Sequence changes in a nanobody modelled against a Colletotrichum DRBM protein

The target was a DRBM domain-containing protein from the fungus Colletotrichum, possibly a single domain of it.

Target sequence: MSASSYNSQAGTWQERLKDACREANIHPPVFQIVSDRRGGRTAWSSRVTVHGRTLSARFWYDGKNINNAKEDAAEMALNYLTGSNPSWSGSYKST

Starting nanobody sequence: QVQLQESGGGLVQAGGSLRLSCAKSGRFSFKLVIGWFRQAPGKEREFVAAIEWDSGSTNYADSVKGRFTILRDKGMNTAYLQMNSLEPEDTAVYYCAAGIFLDSDQSDYSFWGQGTQVTVSS

The two are predicted to dock like this:
Amino acid sequence: MSASSYNSQAGTWQERLKDACREANIHPPVFQIVSDRRGGRTAWSSRVTVHGRTLSARFWYDGKNINNAKEDAAEMALNYLTGSNPSWSGSYKST
Amino acid sequence: QVQLQESGGGLVQAGGSLRLSCAKSGRFSFKLVIGWFRQAPGKEREFVAAIEWDSGSTNYADSVKGRFTILRDKGMNTAYLQMNSLEPEDTAVYYCAAGIFLDSDQSDYSFWGQGTQVTVSS
Repeated sequence: MSASSYNSQAGTWQERLKDACREANIHPPVFQIVSDRRGGRTAWSSRVTVHGRTLSARFWYDGKNINNAKEDAAEMALNYLTGSNPSWSGSYKST
Repeated sequence: QVQLQESGGGLVQAGGSLRLSCAKSGRFSFKLVIGWFRQAPGKEREFVAAIEWDSGSTNYADSVKGRFTILRDKGMNTAYLQMNSLEPEDTAVYYCAAGIFLDSDQSDYSFWGQGTQVTVSS
């Protein structure tokens, strides 16, 4: 019996990307955590590599929100690979 | 999962034409590219042509430019390879493949048909 219905229906971007990769018969996504120090603060982001292509999260996060960085990267990868957002609309490296 | 079935191969004289079909079925969540590859006896499989399903953008190997045309018919769920001005060097097993990137690298294609033989006699 499931402990919580909201957990059983959670469609995280990471899980959706992993499932789409399995359906497409390609290796699971590989995440890389990156950091940047600005003004004495450390900000965190993520990249994800899918089938030889690397997609970056849009935003930088504080250290307690690194999973949100991975969710951001997974969302960008899924949108790129499904054609929903086939190109970056903003500067992903400026932040 | 995507499934691919080629048809239309056969024997044709040099200078002739042949049209291959690649029927697709099944699910594909990502953007779709259909490619054609060929393998002659004793040679490595080589890229021929590819088409991005939604946009219709294409990519051709230099050896077939001007002679071969890749097409798709979304309503029929079928891609085609129209081969004109065939030469004996075009003799090969032709494979239909599916992937997510419009490129010539066969490692970027995850689904493959069984192949159809094309033989061009002199």

The site comprised two helical stretches of the target, around Ala24 and Leu81, together with the loop residues Asn25 and His51 and the strand residue Arg53. Numbering is sequential along each chain and follows no antibody scheme. All structures were predicted, and the effect of each change was inferred by computation rather than measured.

In the starting binder, CDR1 lay against the helices, with Phe30 on a largely nonpolar patch and Arg27 in a salt bridge with target Glu23. CDR3 covered target Ala24, Asn25, His51 and Arg53. Each trial was made from, and compared with, the best design so far, called the parent sequence.

Trial 1. Relative to the parent sequence, proline in place of Tyr109 made the nanobody a far poorer predicted binder. This CDR3 tyrosine had no stable contact with the target, yet the variant could not be placed reliably. Proline restricts the backbone and may have distorted the loop between binder Asp108 and Ser110, both of which touched the target. The change was dropped.

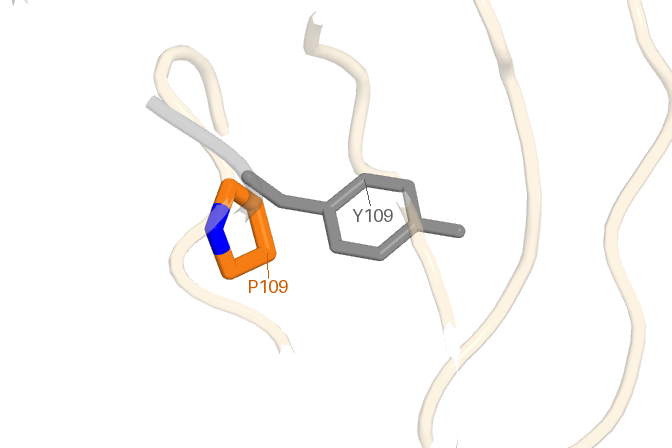
Proline in place of binder Tyr109, with the old side chain gray and the new one orange; target residues, blue in other close-ups, are too distant to appear. Throughout, dashed lines are the polar contacts of just the one model drawn; the discussion ignores those that don't recur across predictions.

Trial 2. The predicted consequence of asparagine in place of Ser110 was roughly preserved binding. In CDR3, the serine had hydrogen-bonded to the backbone of target Ala24 and rested against Asn25, whereas asparagine bonded to target His51. One polar contact apparently compensated for another, and the parent sequence stood.

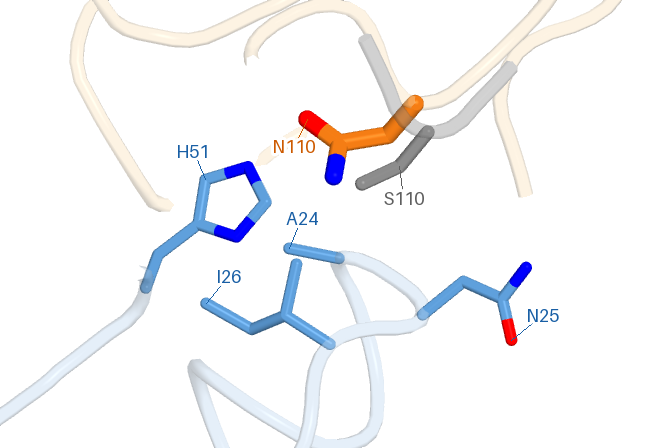
Asparagine in place of binder Ser110, with target Ala24, Asn25, Ile26 and His51.

Trial 3. Introducing arginine in place of Lys31 and aspartate in place of Phe111 greatly decreased predicted affinity. Binder Lys31 in CDR1 had shared a backbone hydrogen bond with target Leu81, and Phe111 in CDR3 had covered target Ala24 and Asn25. No dependable complex emerged. Exchanging a packed ring for a small charged group was a plausible cause, although the trial did not separate the changes. Neither was kept.

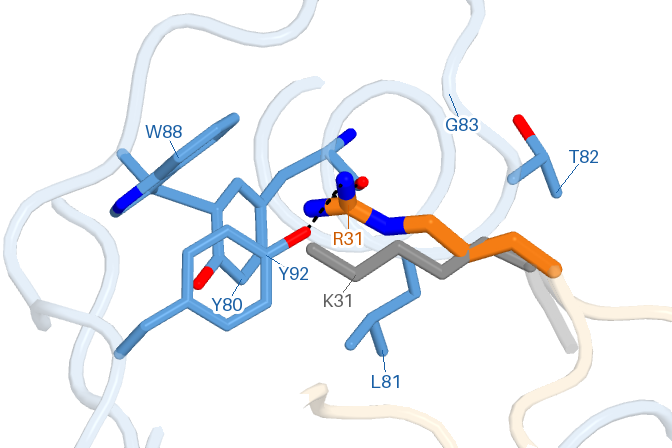
Arginine in place of binder Lys31, with target residues including Tyr80, Leu81, Thr82 and Gly83.

Trial 4. With asparagine in place of Ser107 and alanine in place of Ser110, predicted binding moved downward. Binder Ser107 had only grazed target His51, while Ser110 had hydrogen-bonded to the backbone of target Ala24, which an alanine side chain cannot do. The variant's position on the target was uncertain, and either CDR3 change could have been responsible. Both were dropped.

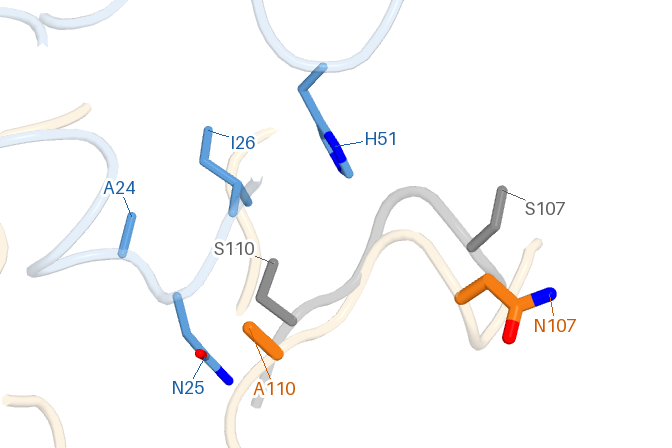
Asparagine and alanine in place of binder Ser107 and Ser110, with target Ala24, Asn25, Ile26 and His51.

Trial 5. Asparagine in place of Ser29, with glutamine in place of Ser107, was predicted to be highly detrimental to binding. In CDR1, Ser29 had hydrogen-bonded to target Glu23 through both backbone and side chain; binder Ser107 lay at the edge of target His51. The longer amides may have fitted these loop positions poorly, but there was no trustworthy model to show how. The parent sequence was retained.

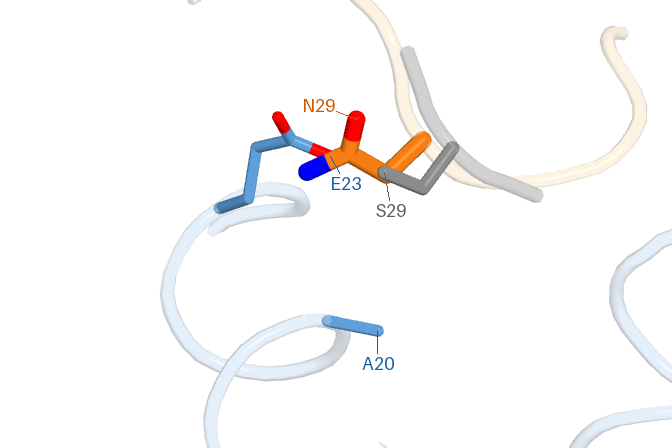
Asparagine in place of binder Ser29, overlaid on the parent's pose beside target Ala20 and Glu23.

Trial 6. There was reason to expect that valine in place of Ser29 and arginine in place of Lys31 made binding stronger. Valine exchanged the serine's hydrogen bonds for packing against target Ala20 and Glu23, suggesting that this helix face suited a small nonpolar group. Arginine kept the backbone bond to target Leu81, and binder Ser110 gained a backbone hydrogen bond to target Asn25. Neither change could be credited alone, but arginine's presence here made the loss of binder Phe111 the likelier problem in trial 3. Both entered the parent sequence.

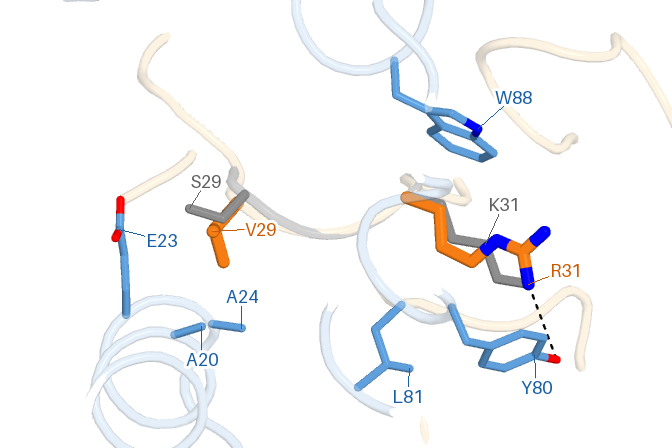
Valine and arginine in place of binder Ser29 and Lys31, with the old binder overlaid on the new pose near target Ala20, Glu23, Tyr80 and Leu81.

Trial 7. Relative to the new parent sequence, serine in place of Arg27 and glutamate in place of Asp108 gave a better predicted binder. By this stage, binder Arg27 only brushed target Glu23, and Asp108 no longer made its original salt bridge with target Arg53. Serine lightly touched target Glu23 and Lys93. Glutamate kept the backbone hydrogen bond to target His51 and restored the bridge, perhaps through its longer reach. Binder Gln1 also gained hydrogen bonds and packing with target Glu23, so the benefit had several possible sources. Both changes were carried forward.

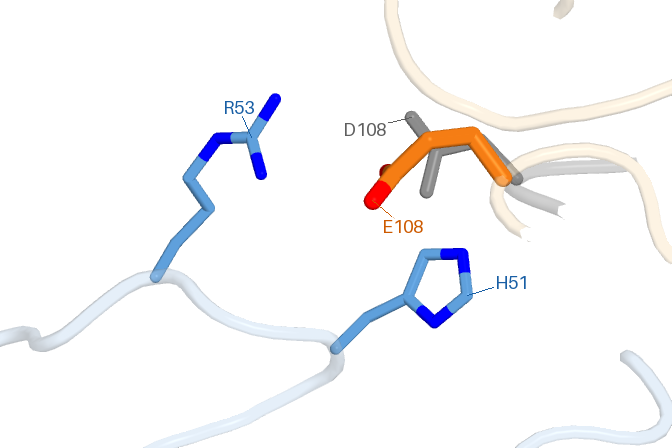
Glutamate in place of binder Asp108, with target His51 and Arg53.

Trial 8. The computed consequence of aspartate in place of Val29 and alanine in place of Phe30 was severely weakened binding. The valine had lain against target Ala20, Glu23 and Trp88, and the ring against target Ala20, Cys21, Ala24 and Leu81. The variant found no convincing placement. Alanine probably left that patch uncovered, while aspartate may have been repelled by target Glu23. Both were discarded.

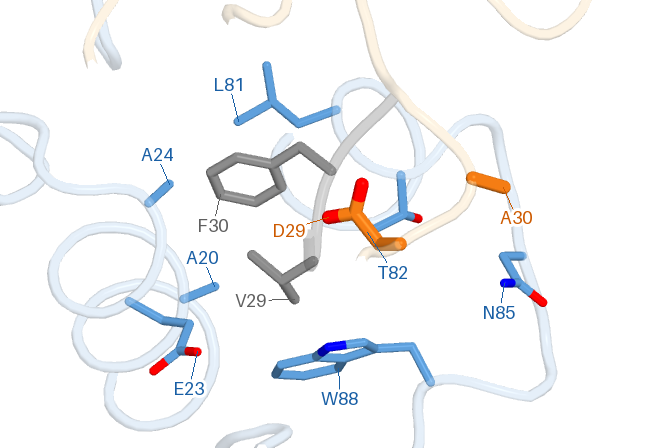
Aspartate and alanine in place of binder Val29 and Phe30, overlaid on the parent's pose near target Ala20, Glu23, Ala24, Leu81 and Trp88.

Trial 9. Introducing methionine in place of Phe28 increased predicted affinity. The ring had touched only target Ala24, whereas methionine lay along both Glu23 and Ala24. Binder Val29 gained a backbone hydrogen bond to target Glu23 and contact with Thr82, and binder Phe30 reached target Leu17, although binder Gln1 lost its hold on Glu23. The flexible side chain may have let CDR1 settle more closely onto the helices. Methionine joined the parent sequence.

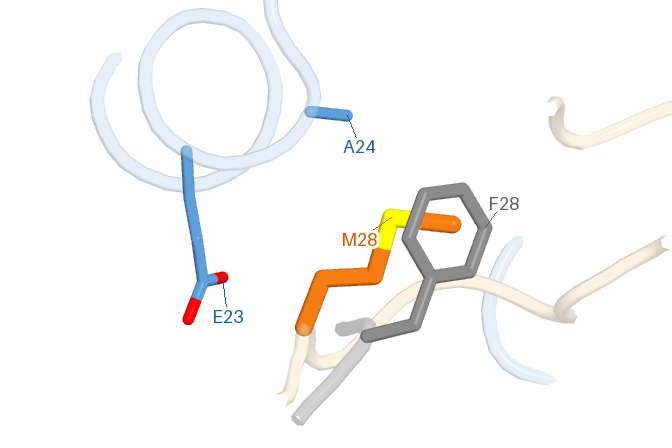
Methionine in place of binder Phe28, with target Glu23 and Ala24.

Trial 10. With tryptophan in place of Phe101, the direction of predicted binding was downward. This CDR3 phenylalanine had sat against target His51, Arg53 and Leu81. Tryptophan kept the last two but traded His51 for target Tyr80, suggesting that the larger ring fitted this junction less well. Phenylalanine stayed.

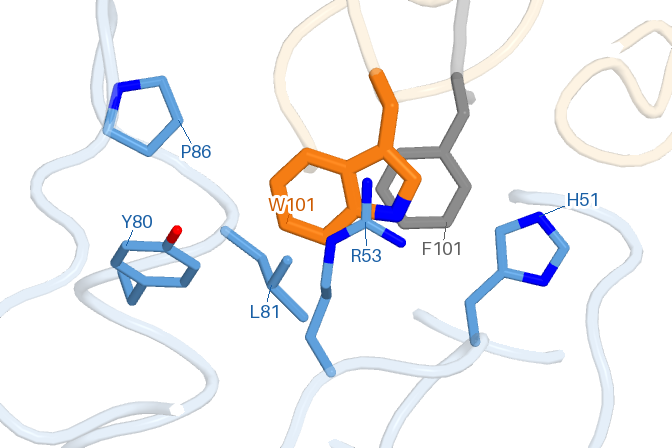
Tryptophan in place of binder Phe101, with target His51, Arg53, Tyr80, Leu81 and Pro86.

Trial 11. Proline in place of Gln106 was predicted to be about neutral for binding. Neither residue made lasting contact with the target, and CDR3 appeared to tolerate proline better here than at position 109. The salt bridge from binder Asp103 to target Arg53 disappeared without evident cost. The change was not adopted.

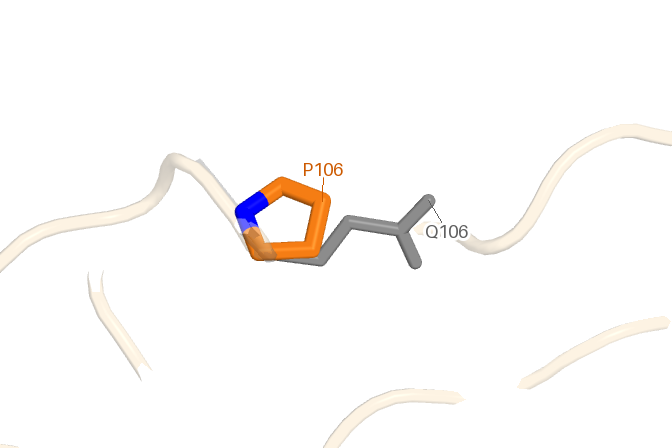
Proline in place of binder Gln106, with no target residue near enough to be drawn.

Trial 12. Aspartate in place of Ser27 and serine in place of Phe30 were expected, once modelled, to make binding much weaker. Binder position 27 still only skimmed target Glu23. The phenylalanine had spanned target Leu17, Ala20, Cys21, Ala24 and Leu81, whereas serine reached Leu81 alone. Binder Val29 also lost target Thr82, and binder Glu108 lost its bonds to target His51 and Arg53. Together with trial 8, this suggested that the ring anchored the interface, though it was never changed alone. The parent sequence stood.

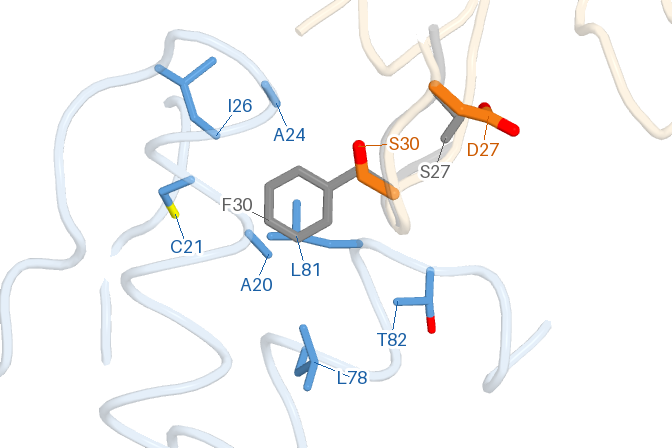
Aspartate and serine in place of binder Ser27 and Phe30, with target residues including Ala20, Cys21, Ala24 and Leu81.

Trial 13. Relative to the parent sequence, leucine in place of Ser107 made a far poorer predicted binder. The serine had scarcely met target His51; leucine instead lay against target Trp88, and the nanobody shifted. Binder Asn59 and Phe101 also met Trp88, and binder Arg31 reached target Asn85, but Phe101 left target His51, Arg53 and Leu81. The added hydrophobic group may have favored another arrangement at the expense of that packing. Serine was retained.

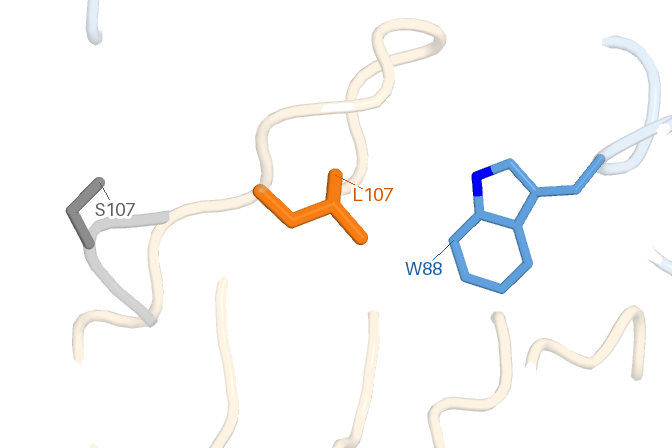
Leucine in place of binder Ser107, with the old binder overlaid on the new pose beside target Trp88.

Trial 14. The predicted consequence of asparagine in place of Glu108 and aspartate in place of Ser110 was greatly weakened binding. The glutamate had bonded to target His51 and Arg53, and the serine to the backbone of target Ala24 and Asn25. The new complex was too uncertain to read. Asparagine lacks the charge for a salt bridge, and aspartate's side chain cannot donate a hydrogen bond to a backbone carbonyl, so both may have contributed. Neither was kept.

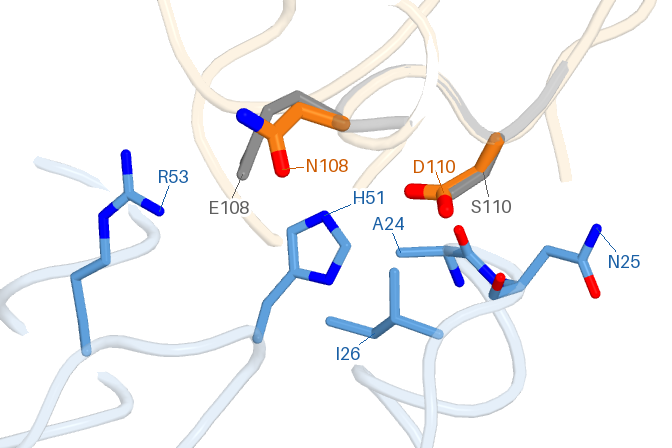
Asparagine and aspartate in place of binder Glu108 and Ser110, overlaid on the parent's pose near target Ala24, Asn25, His51 and Arg53.

Trial 15. Introducing threonine in place of Ser110 left predicted affinity essentially unchanged. Threonine kept the hydrogen bond to the backbone of target Ala24. It still rested on target Asn25 and bonded to it through its own backbone, although the side-chain bond to that residue was lost. The shared hydroxyl probably explained the tolerance. Serine remained in the parent sequence.

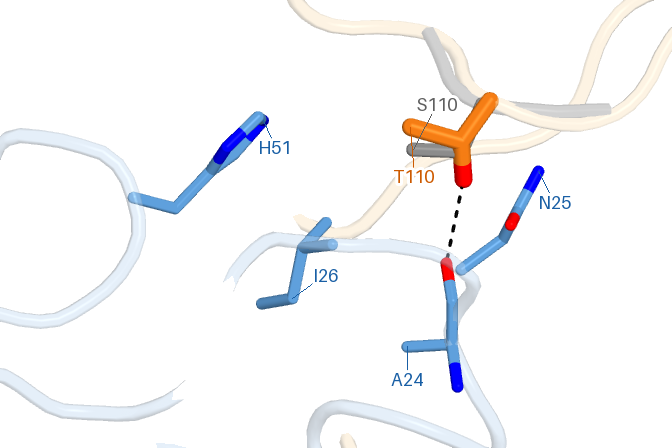
Threonine in place of binder Ser110, with target Ala24, Asn25, Ile26 and His51.

Trial 16. With arginine in place of Ser27 and leucine in place of Arg31, predicted binding moved sharply downward. Binder Ser27 had made only glancing contact with target Glu23, whereas Arg31 had hydrogen-bonded to the backbone of target Tyr80 and Leu81 and stretched along Leu81, Thr82 and Gly83. The variant had no well-defined position. Earlier parents had accommodated arginine at 27, so the likelier cause was leucine, which lacks arginine's reach and side-chain donors. Both changes were dropped.

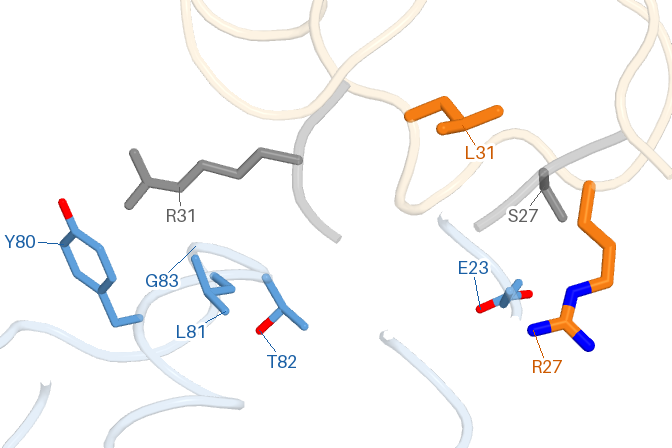
Arginine and leucine in place of binder Ser27 and Arg31, overlaid on the parent's pose near target Glu23, Tyr80, Leu81, Thr82 and Gly83.

The best design was that of trial 9, carrying Ser27, Met28, Val29, Arg31 and Glu108. It was predicted to bind far better than the starting nanobody, and its interface was modelled with confidence.

Final sequence: QVQLQESGGGLVQAGGSLRLSCAKSGSMVFRLVIGWFRQAPGKEREFVAAIEWDSGSTNYADSVKGRFTILRDKGMNTAYLQMNSLEPEDTAVYYCAAGIFLDSDQSEYSFWGQGTQVTVSS

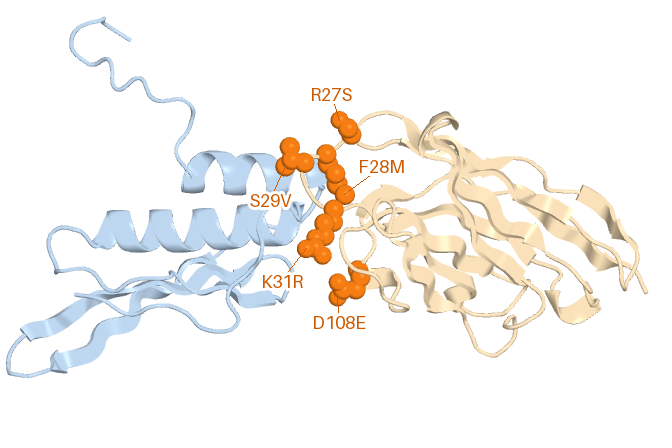
The whole final complex, with the target pale blue, the binder pale orange and the side chains that differ from the start as orange spheres.

Against the target's helices, the predictions favored a nonpolar run in CDR1: flexible methionine at 28, compact valine at 29 and phenylalanine at 30 spanning both helices. These were followed by a long basic residue at 31, whose backbone paired with target Leu81. Of the retained changes, only methionine showed its benefit in isolation.

In CDR3, they favored phenylalanine over tryptophan at 101, an acid at 108 able to reach target Arg53, and a neutral hydrogen-bond donor at 110, where serine, threonine and asparagine fared alike. Binder Phe111 on target Ala24 and Asn25 completed the interface, along with two binder residues that were never varied, Ile100 on target His51 and Asp103 on target Arg53. The predictions disfavored proline at 109 and leucine at 107. On the weaker evidence of paired changes, they also disfavored small residues at 30, leucine at 31, amides at 107, loss of the charge at 108, and aspartate at 29, 110 or 111.